# Minibinder design against a putative Paracoccaceae lipoprotein

The target is a putative lipoprotein from Paracoccaceae, and the sequence used may be one domain of it.

Target sequence: MKRAALLFGLLILAACGGPGSAPKNLDDACSIVRQNPTYLKAFKKTQGKWGIPVALQMAVIYQESKFRAKARTPFRYSMGVIPMGRQSSAYGYSQALDATWDEYRRKTRSLGAKRHNIGDATDFMGWYMDQSYEKVGISKTDTAAQYLAYHEGHTGYSKRTYRKKPWLVRISKELESRAFEYHTQLIACGKL

The site combines a helical surface around His151, Trp167 and Arg170, loops bearing Thr73, Gln87 and Gln95, and a strand through Tyr77. The binder is a helical protein of 63 residues.

Starting design: MRNIIQDYEKYDRAKEALEKSGYSLKGFSEKELEAAFFSVLRNNPGYVADDLAPLLKEELKKQ

Structure prediction before any mutation:
């Protein structure tokens, strides 16, 4: 019994990626929030403030950055070698663009907010999806539609630009399934 | 790890560039176009969409 406890303790320590590291198992919501305890606090705060479900937030962050705090778009190269800069200004957990992030900071008076801070990133997402509810009528629990509007913008969604992008519609439905799985997992492990 | 949304944005732009050049995509399913494009992208990481478009055309001719 004592030897089994020591081996069990060693295995737990070896499995940890450490605080602030990107989660190792992105298919397990309980693993994600156990590896990064501050994440669940941020997700619950955004759910309370903006009404966006924890699992929906996690699914969108999975899609946008794979939970990498400092995720950036890749560099572009002309002729394979000539640097053309990055594909876009998208950065951090939420992959918010510079212009959208600046609007968020101004309108919410969050002038010190950072896209690589999980609390700030989830608050931005909640703010944006609250606008998708208020301006476009998208239910706060409709993961697929919320993601379509997140990617296309409110004007683009209203013009149905996603209809020309079958890959985006497919991804939005896959995210709906992922959010359902995350929610089920969080209930089962007692985090919700 | 790459965000697949960014790759699909290049996919749409490369298809658009190819159609503007006069090459019809009507004979291909979305699945065939995706498979050809991601094969080209995998072999040419970091290329802009305008450079990927002619490579996509050559890949589709092999189909």
């Amino acid at each position: 019994m004592k030897r089994a406890a020591l081996l069990f303790g060693l295995l737990i320590l070896a499995a940890c990626g450490g605080p602030g590291s990107a989660p190792k198992n992105l298919d397990d919501a309980c693993s994600i929030v156990r590896q990064n305890p501050t994440y669940l606090k941020a997700f619950k705060k955004t759910q309370g403030k903006w009404g966006i479900p924890v699992a929906l937030q996690m699914a969108v962050i999975y899609q946008e950055s794979k939970f990498r705090a400092k995720a950036r778009t890749p560099f572009r190269y002309s002729m394979g070698v000539i640097p053309m800069g990055r594909q876009s200004s998208a950065y951090g957990y939420s992959q918010a663009l510079d212009a959208t992030w600046d609007e968020y900071r101004r309108k919410t008076r969050s002038l010190g907010a950072k896209r690589h801070n999980i609390g700030d990133a989830t608050d931005f997402m909640g703010w944006y999806m609250d606008q998708s509810y208020e301006k476009v009528g998208i239910s706060k629990t409709d993961t697929a539609a919320q993601y379509l509007a997140y990617h296309e913008g409110h004007t683009g969604y209203s013009k149905r630009t996603y209809r020309k992008k079958p890959w985006l519609v497919r991804i939005s439905k896959e995210l709906e399934s992922r959010a359902f799985e995350y929610h089920t997992q969080l209930i089962a492990c007692g985090k919700l | 790890m790459r965000n697949i949304i960014q790759d699909y944005e290049k996919y749409d732009r490369a298809k658009e560039a190819l159609e503007k050049s006069g090459y019809s995509l009507k004979g291909f399913s979305e699945k065939e176009l995706e498979a050809a494009f991601f094969s080209v992208l995998r072999n040419n990481p970091g290329y802009v969409a305008d450079d990927l478009a002619p490579l996509l055309k050559e890949e589709l001719k092999k189909q």

All structures here are generated by a model, and all binding effects are predicted from those structures rather than measured. Each candidate is built from and compared with the reference, the best design up to that point.

## Binder helix 1 and the target loops

The first candidate carries Gln6→Arg, in binder helix 1, and is expected to enhance affinity. Gln6 lies against target Thr73 and Gln87, and its backbone hydrogen-bonds to Gln87. Arginine keeps the Thr73 contact and the backbone bond, packs against Pro74 and forms a hydrogen bond with Gln95. Its length and hydrogen-donating tip probably bring Gln95 within reach. This becomes the reference.

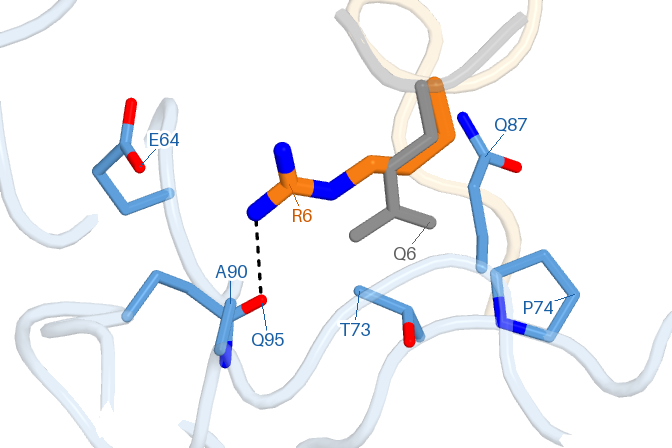
Gln6→Arg near target Thr73, Pro74, Gln87 and Gln95, with the old side chain gray, the new one orange and target residues blue. Dashes in these pictures mark polar contacts in a single prediction; some don't hold up in repeat predictions, and the text doesn't count them.

Arg6→Pro is predicted to be severely damaging. The model cannot place this binder reliably. Proline cannot reach Gln95 and lacks a backbone NH, so it may disturb both the helix and the backbone bond to target Gln87.

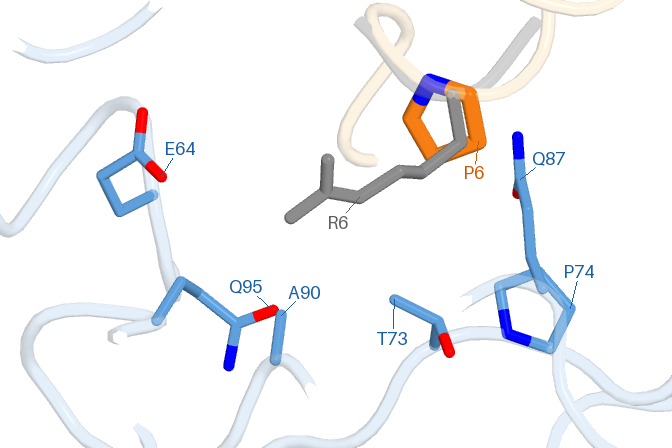
Arg6→Pro beside target Thr73, Pro74, Gln87 and Gln95.

## The Trp167 and Arg170 surface

For Tyr11→Glu with Glu34→Gln, the predicted effect is strongly negative, and no dependable complex emerges. In the reference, Tyr11 of helix 1 rests on target Trp167, while Glu34 of helix 2 forms a salt bridge with target Arg170. The mutations replace an aromatic partner with an acid and remove the salt bridge's negative charge. Either could be responsible.

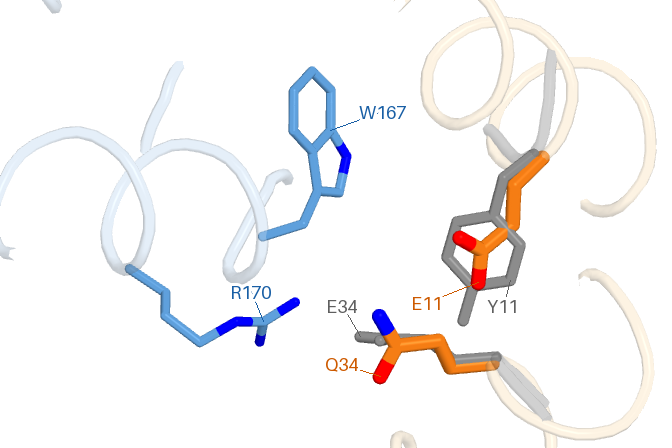
Tyr11→Glu and Glu34→Gln, overlaid on the earlier design's pose, with target Trp167 and Arg170.

Combining Glu34→Gln with Tyr47→Arg makes the binder far less likely to bind, by the model. Its position on the target is again uncertain. Besides giving up the Arg170 salt bridge, it puts a positive charge where Tyr47, in a binder loop, touches target Gly80. Gln34 is common to this candidate and the previous one, which casts suspicion on it without isolating it.

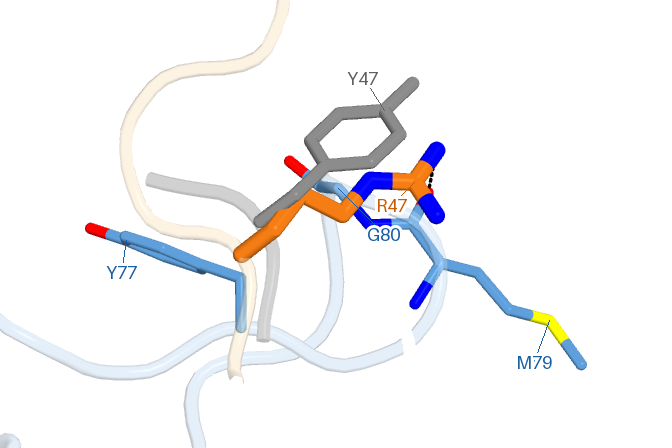
Tyr47→Arg near target Tyr77, Met79 and Gly80.

## The patch around His151

Ile5→Val together with Glu9→Asp, both in helix 1, is expected to reduce affinity. Ile5 packs against target Gln63, Tyr147, Trp167 and Ile171; valine retains Trp167 and Ile171 and picks up His151. Glu9 hydrogen-bonds to target Gln87 and His151, whereas the shorter aspartate only grazes His151 and Trp167. Elsewhere, binder Asn3 gains a hydrogen bond to Gln63, but Arg6 loses Pro74 and Val48 loses Met84.

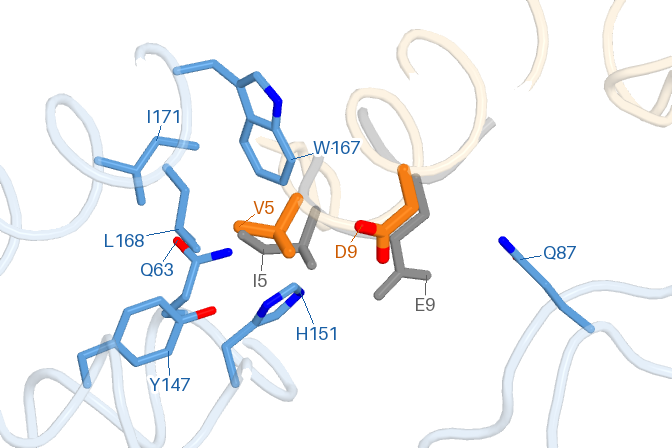
Ile5→Val and Glu9→Asp among target Gln63, Gln87, Tyr147, His151, Trp167 and Ile171.

On its own, Ile5→Val is predicted to be advantageous. Valine trades target Tyr147 for His151 while keeping Gln63, Trp167 and Ile171, and binder Asn3 again bonds to Gln63. The smaller hydrophobic side chain may let this end of the helix settle more comfortably. The comparison also points to Asp9 as the previous candidate's liability, probably because it falls short of its partners. The Val5 design is now the reference.

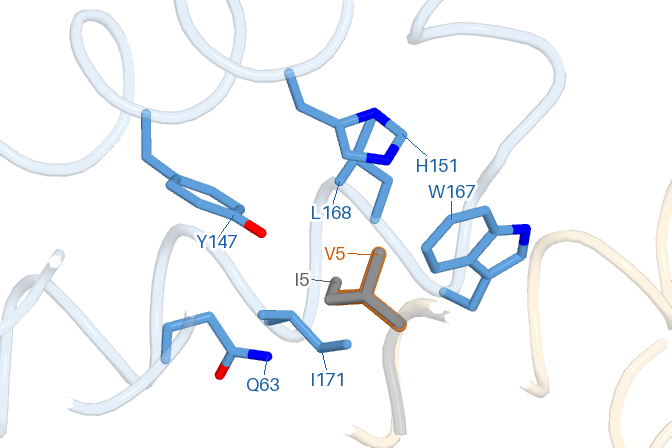
Ile5→Val with target Gln63, Tyr147, His151, Trp167 and Ile171.

## The binder's N-terminus and helix 1

Met1→Glu with Val48→Ile has a negative predicted effect. Met1 lies along target Lys66, while glutamate merely brushes Arg68 and forms no salt bridge. Loop residue Val48 packs on target Arg76, Tyr77 and Met84 and pairs its backbone with Tyr77; isoleucine keeps only the packing on Arg76 and Tyr77. Binder Glu9 gains packing on His151, but Arg6 loses its backbone bond to Gln87. This candidate cannot separate the mutations' effects.

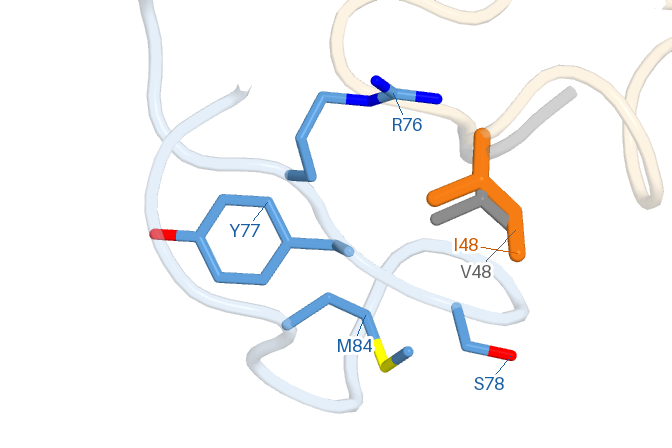
Val48→Ile beside target Arg76, Tyr77, Ser78 and Met84.

A candidate with Met1→Trp and Tyr8→Ile is expected to reduce affinity sharply, and it has no well-defined pose. Tyr8, in helix 1, packs against target Trp167 and Ile171 and hydrogen-bonds to Arg170. Isoleucine offers neither the ring nor the hydroxyl, though a bulky tryptophan near target Lys66 could also be at fault.

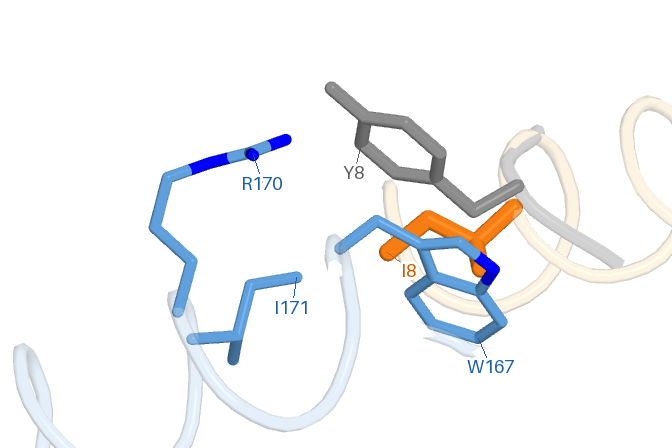
Tyr8→Ile, overlaid on the earlier design's pose, with target Trp167, Arg170 and Ile171.

With Arg6→Lys and Asp12→Ile, the model finds binding much less likely. It cannot settle on a placement. Lysine keeps the charge but lacks arginine's broad tip for bonding to target Gln95. Isoleucine cannot accept the hydrogen bond that Asp12, in helix 1, makes with target Trp167. Either loss might explain the result.

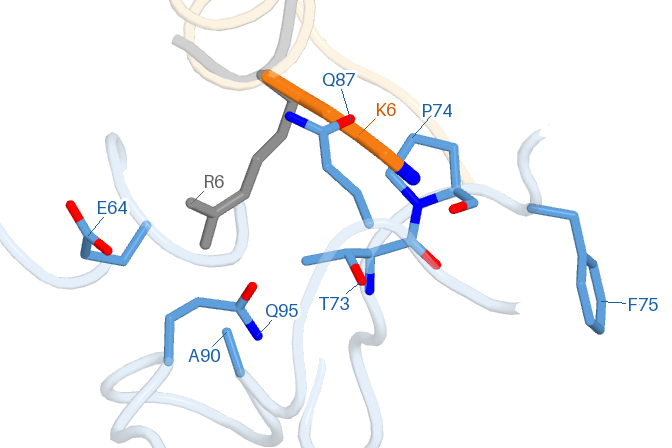
Arg6→Lys, overlaid on the earlier design's pose, near target Thr73, Pro74, Gln87 and Gln95.

Met1→Glu plus Glu9→Asp is predicted to be highly damaging. No reliable pose is available, but earlier candidates suggest a reading: glutamate gives up methionine's packing on target Lys66, and aspartate shortens the reach toward Gln87 and His151.

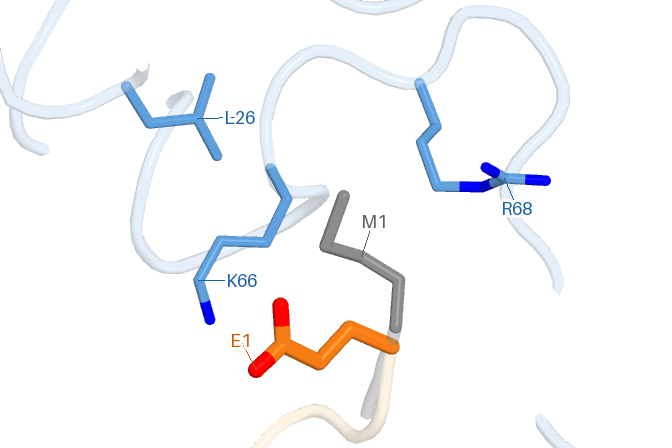
Met1→Glu near target Leu26, Lys66 and Arg68.

## The Tyr77 strand and neighboring Gln87

The predicted effect of Ser21→Lys with Tyr47→Ser is positive. Position 21, in helix 1, has no consistent target contact before or after. Ser47 gives up tyrosine's contact with target Gly80 and only skims Tyr77. However, binder Val48 now packs on Ser78, Asp51 hydrogen-bonds to Ser78, and Lys10 meets Gln87. A smaller residue at 47 may let the loop sit closer to the strand, although Lys21 could contribute indirectly. Both mutations enter the reference.

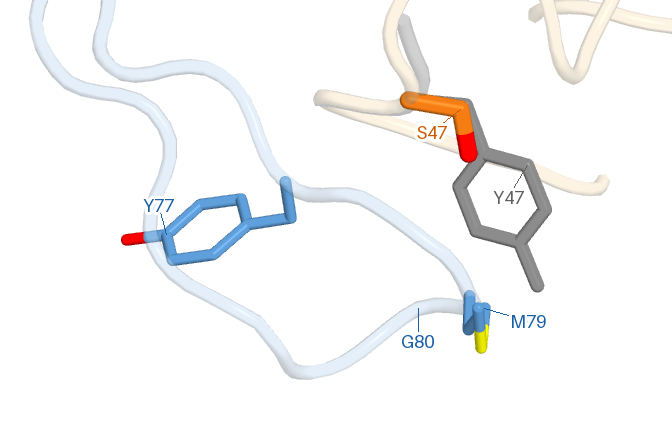
Tyr47→Ser beside target Tyr77, Met79 and Gly80.

Glu9→Asp with Tyr11→Arg is expected to reduce affinity greatly, leaving the bound arrangement unresolved. Aspartate again puts the bonds to target Gln87 and His151 at risk. Arginine replaces the ring on Trp167 and adds positive charge near target Lys165, which may compound the problem.

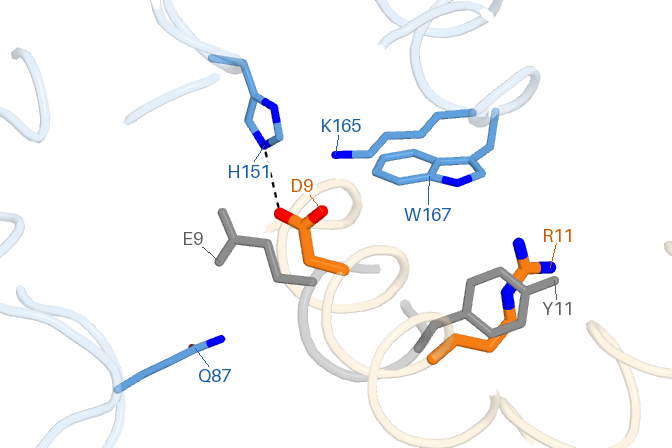
Glu9→Asp and Tyr11→Arg with target Gln87, His151, Lys165 and Trp167.

Lys10→Gln and Lys15→Met, both in helix 1, make the binder more likely to bind, by the model. Gln10 keeps lysine's contact with target Gln87 and adds Arg76, plausibly because a neutral side chain can approach arginine without repulsion. Position 15 makes no lasting target contact in either form, though an indirect effect remains possible. Binder Arg6 also gains packing on Gln87, and Glu9 on His151. The pair is carried into the reference.

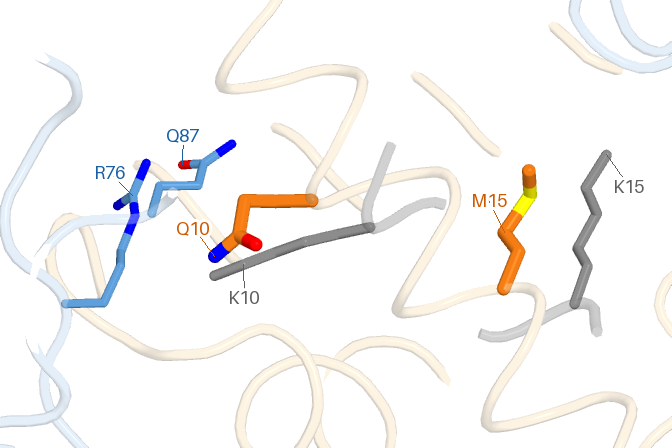
Lys10→Gln and Lys15→Met, with target Arg76 and Gln87.

## Backbone pairing and adjacent contacts

Gly46→Asn with Val48→Ile is predicted to be tolerated, with no clear gain. Both loop positions keep their backbone hydrogen bonds to target Tyr77. Asn46 adds packing on Tyr77, and Ile48 matches valine's contacts with Arg76, Tyr77, Ser78 and Met84. Binder Val5 gains contact with Gln63, while Glu9 loses its packing on His151. Isoleucine thus seems acceptable in this setting, but the reference stands.

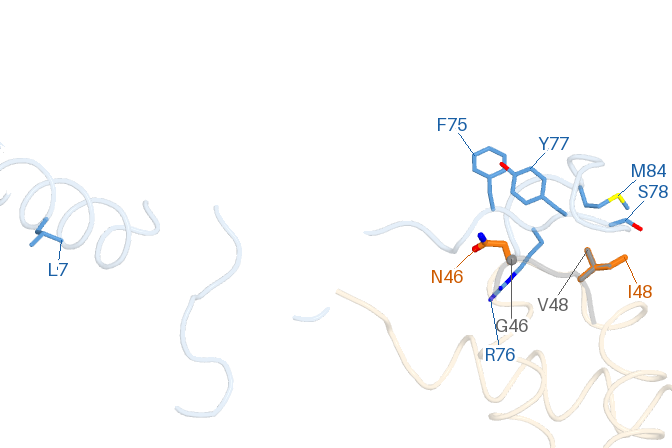
Gly46→Asn and Val48→Ile along target Arg76, Tyr77, Ser78 and Met84.

For Asn43→Asp with Gly46→Asn, the predicted effect is neutral. Position 43, in helix 2, makes no regular target contact either way, and Asn46 again lies against target Tyr77 with its backbone bond intact. Binder Glu30 gains a salt bridge to Arg170 without evident benefit, and neither mutation is kept.

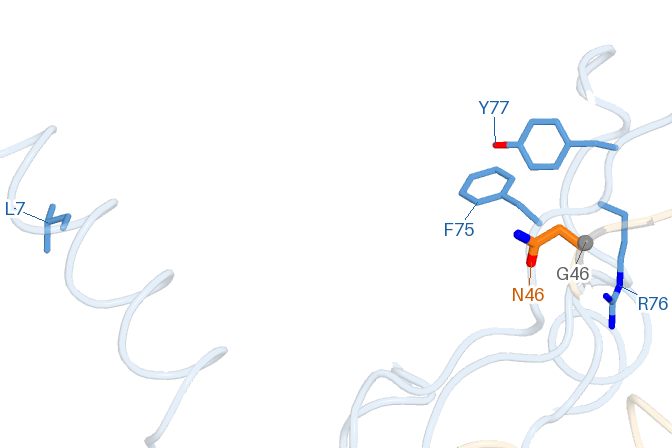
Gly46→Asn near target Phe75, Arg76 and Tyr77.

Arg6→Thr with Tyr11→Ala is predicted to be very damaging. Threonine retains target Pro74 and the backbone bond to Gln87, but loses the Gln95 hydrogen bond and the packing on Thr73 and Gln87. Alanine no longer reaches Trp167, and binder Arg2 comes close to the like-charged target Arg76. The lost contacts and the repulsion may all contribute.

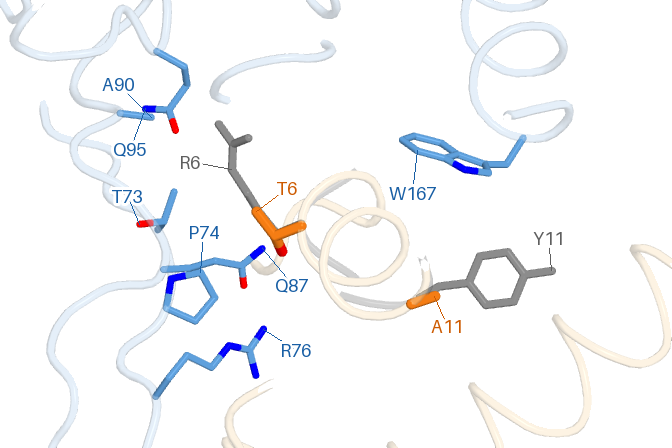
Arg6→Thr and Tyr11→Ala with target Thr73, Pro74, Gln87, Gln95 and Trp167.

Gly46→Asn alone is expected to leave affinity about the same. The backbone bond to target Tyr77 persists, and the added packing on that residue brings no clear advantage. The backbone seems to matter more here than the side chain, and the reference keeps glycine.

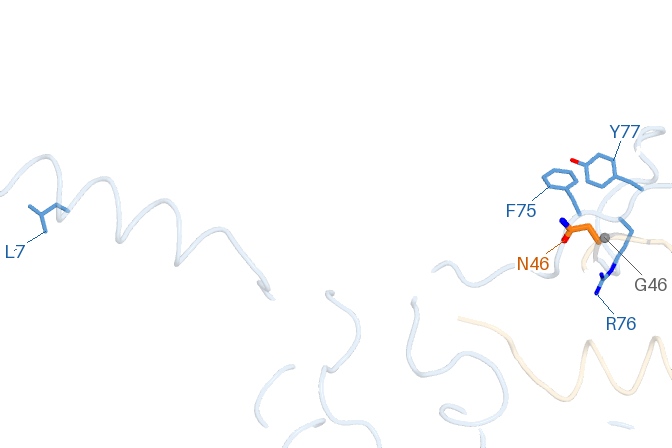
Gly46→Asn beside target Phe75, Arg76 and Tyr77.

## The whole interface

The best design overall carries Ile5→Val, Gln6→Arg, Lys10→Gln, Lys15→Met, Ser21→Lys and Tyr47→Ser. Its interface is modelled with confidence, and it is predicted to be far more likely to bind than the starting design.

Final design: MRNIVRDYEQYDRAMEALEKKGYSLKGFSEKELEAAFFSVLRNNPGSVADDLAPLLKEELKKQ

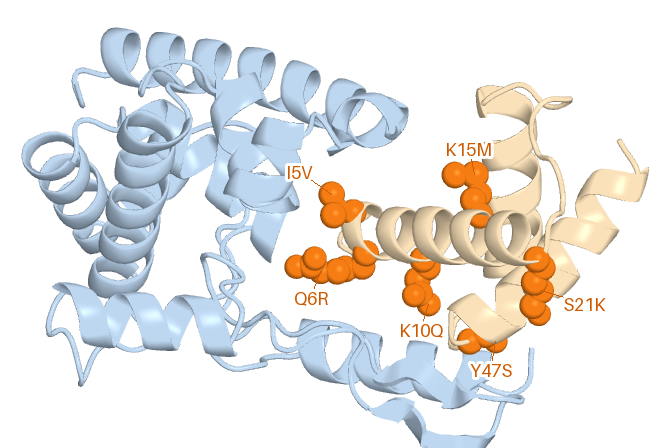
The final complex, with the target pale blue, the binder pale orange and side chains that differ from the start as orange spheres.

The predictions favor a binder whose first helix spans the target from Gln95 to Trp167. The clearest preferences are a compact hydrophobic valine at binder position 5, arginine at 6 to reach Gln95, and glutamate at 9 to bond with Gln87 and His151.

Evidence from paired mutations is less certain. It supports keeping binder Tyr8, Tyr11 and Asp12 around target Trp167, with Asp12 also forming a salt bridge to Lys165 in the final model. It likewise favors methionine at 1, an acid at 34 opposite target Arg170, a neutral polar residue at 10 beside Arg76, and a small residue at 47. Binder positions 46 and 48 pair with the Tyr77 backbone and allow some variation: glycine or asparagine at 46, and valine or possibly isoleucine at 48.

The predictions argue against proline at 6 and aspartate at 9 and, more tentatively, against removing the aromatic rings beside Trp167 or the negative charge facing Arg170.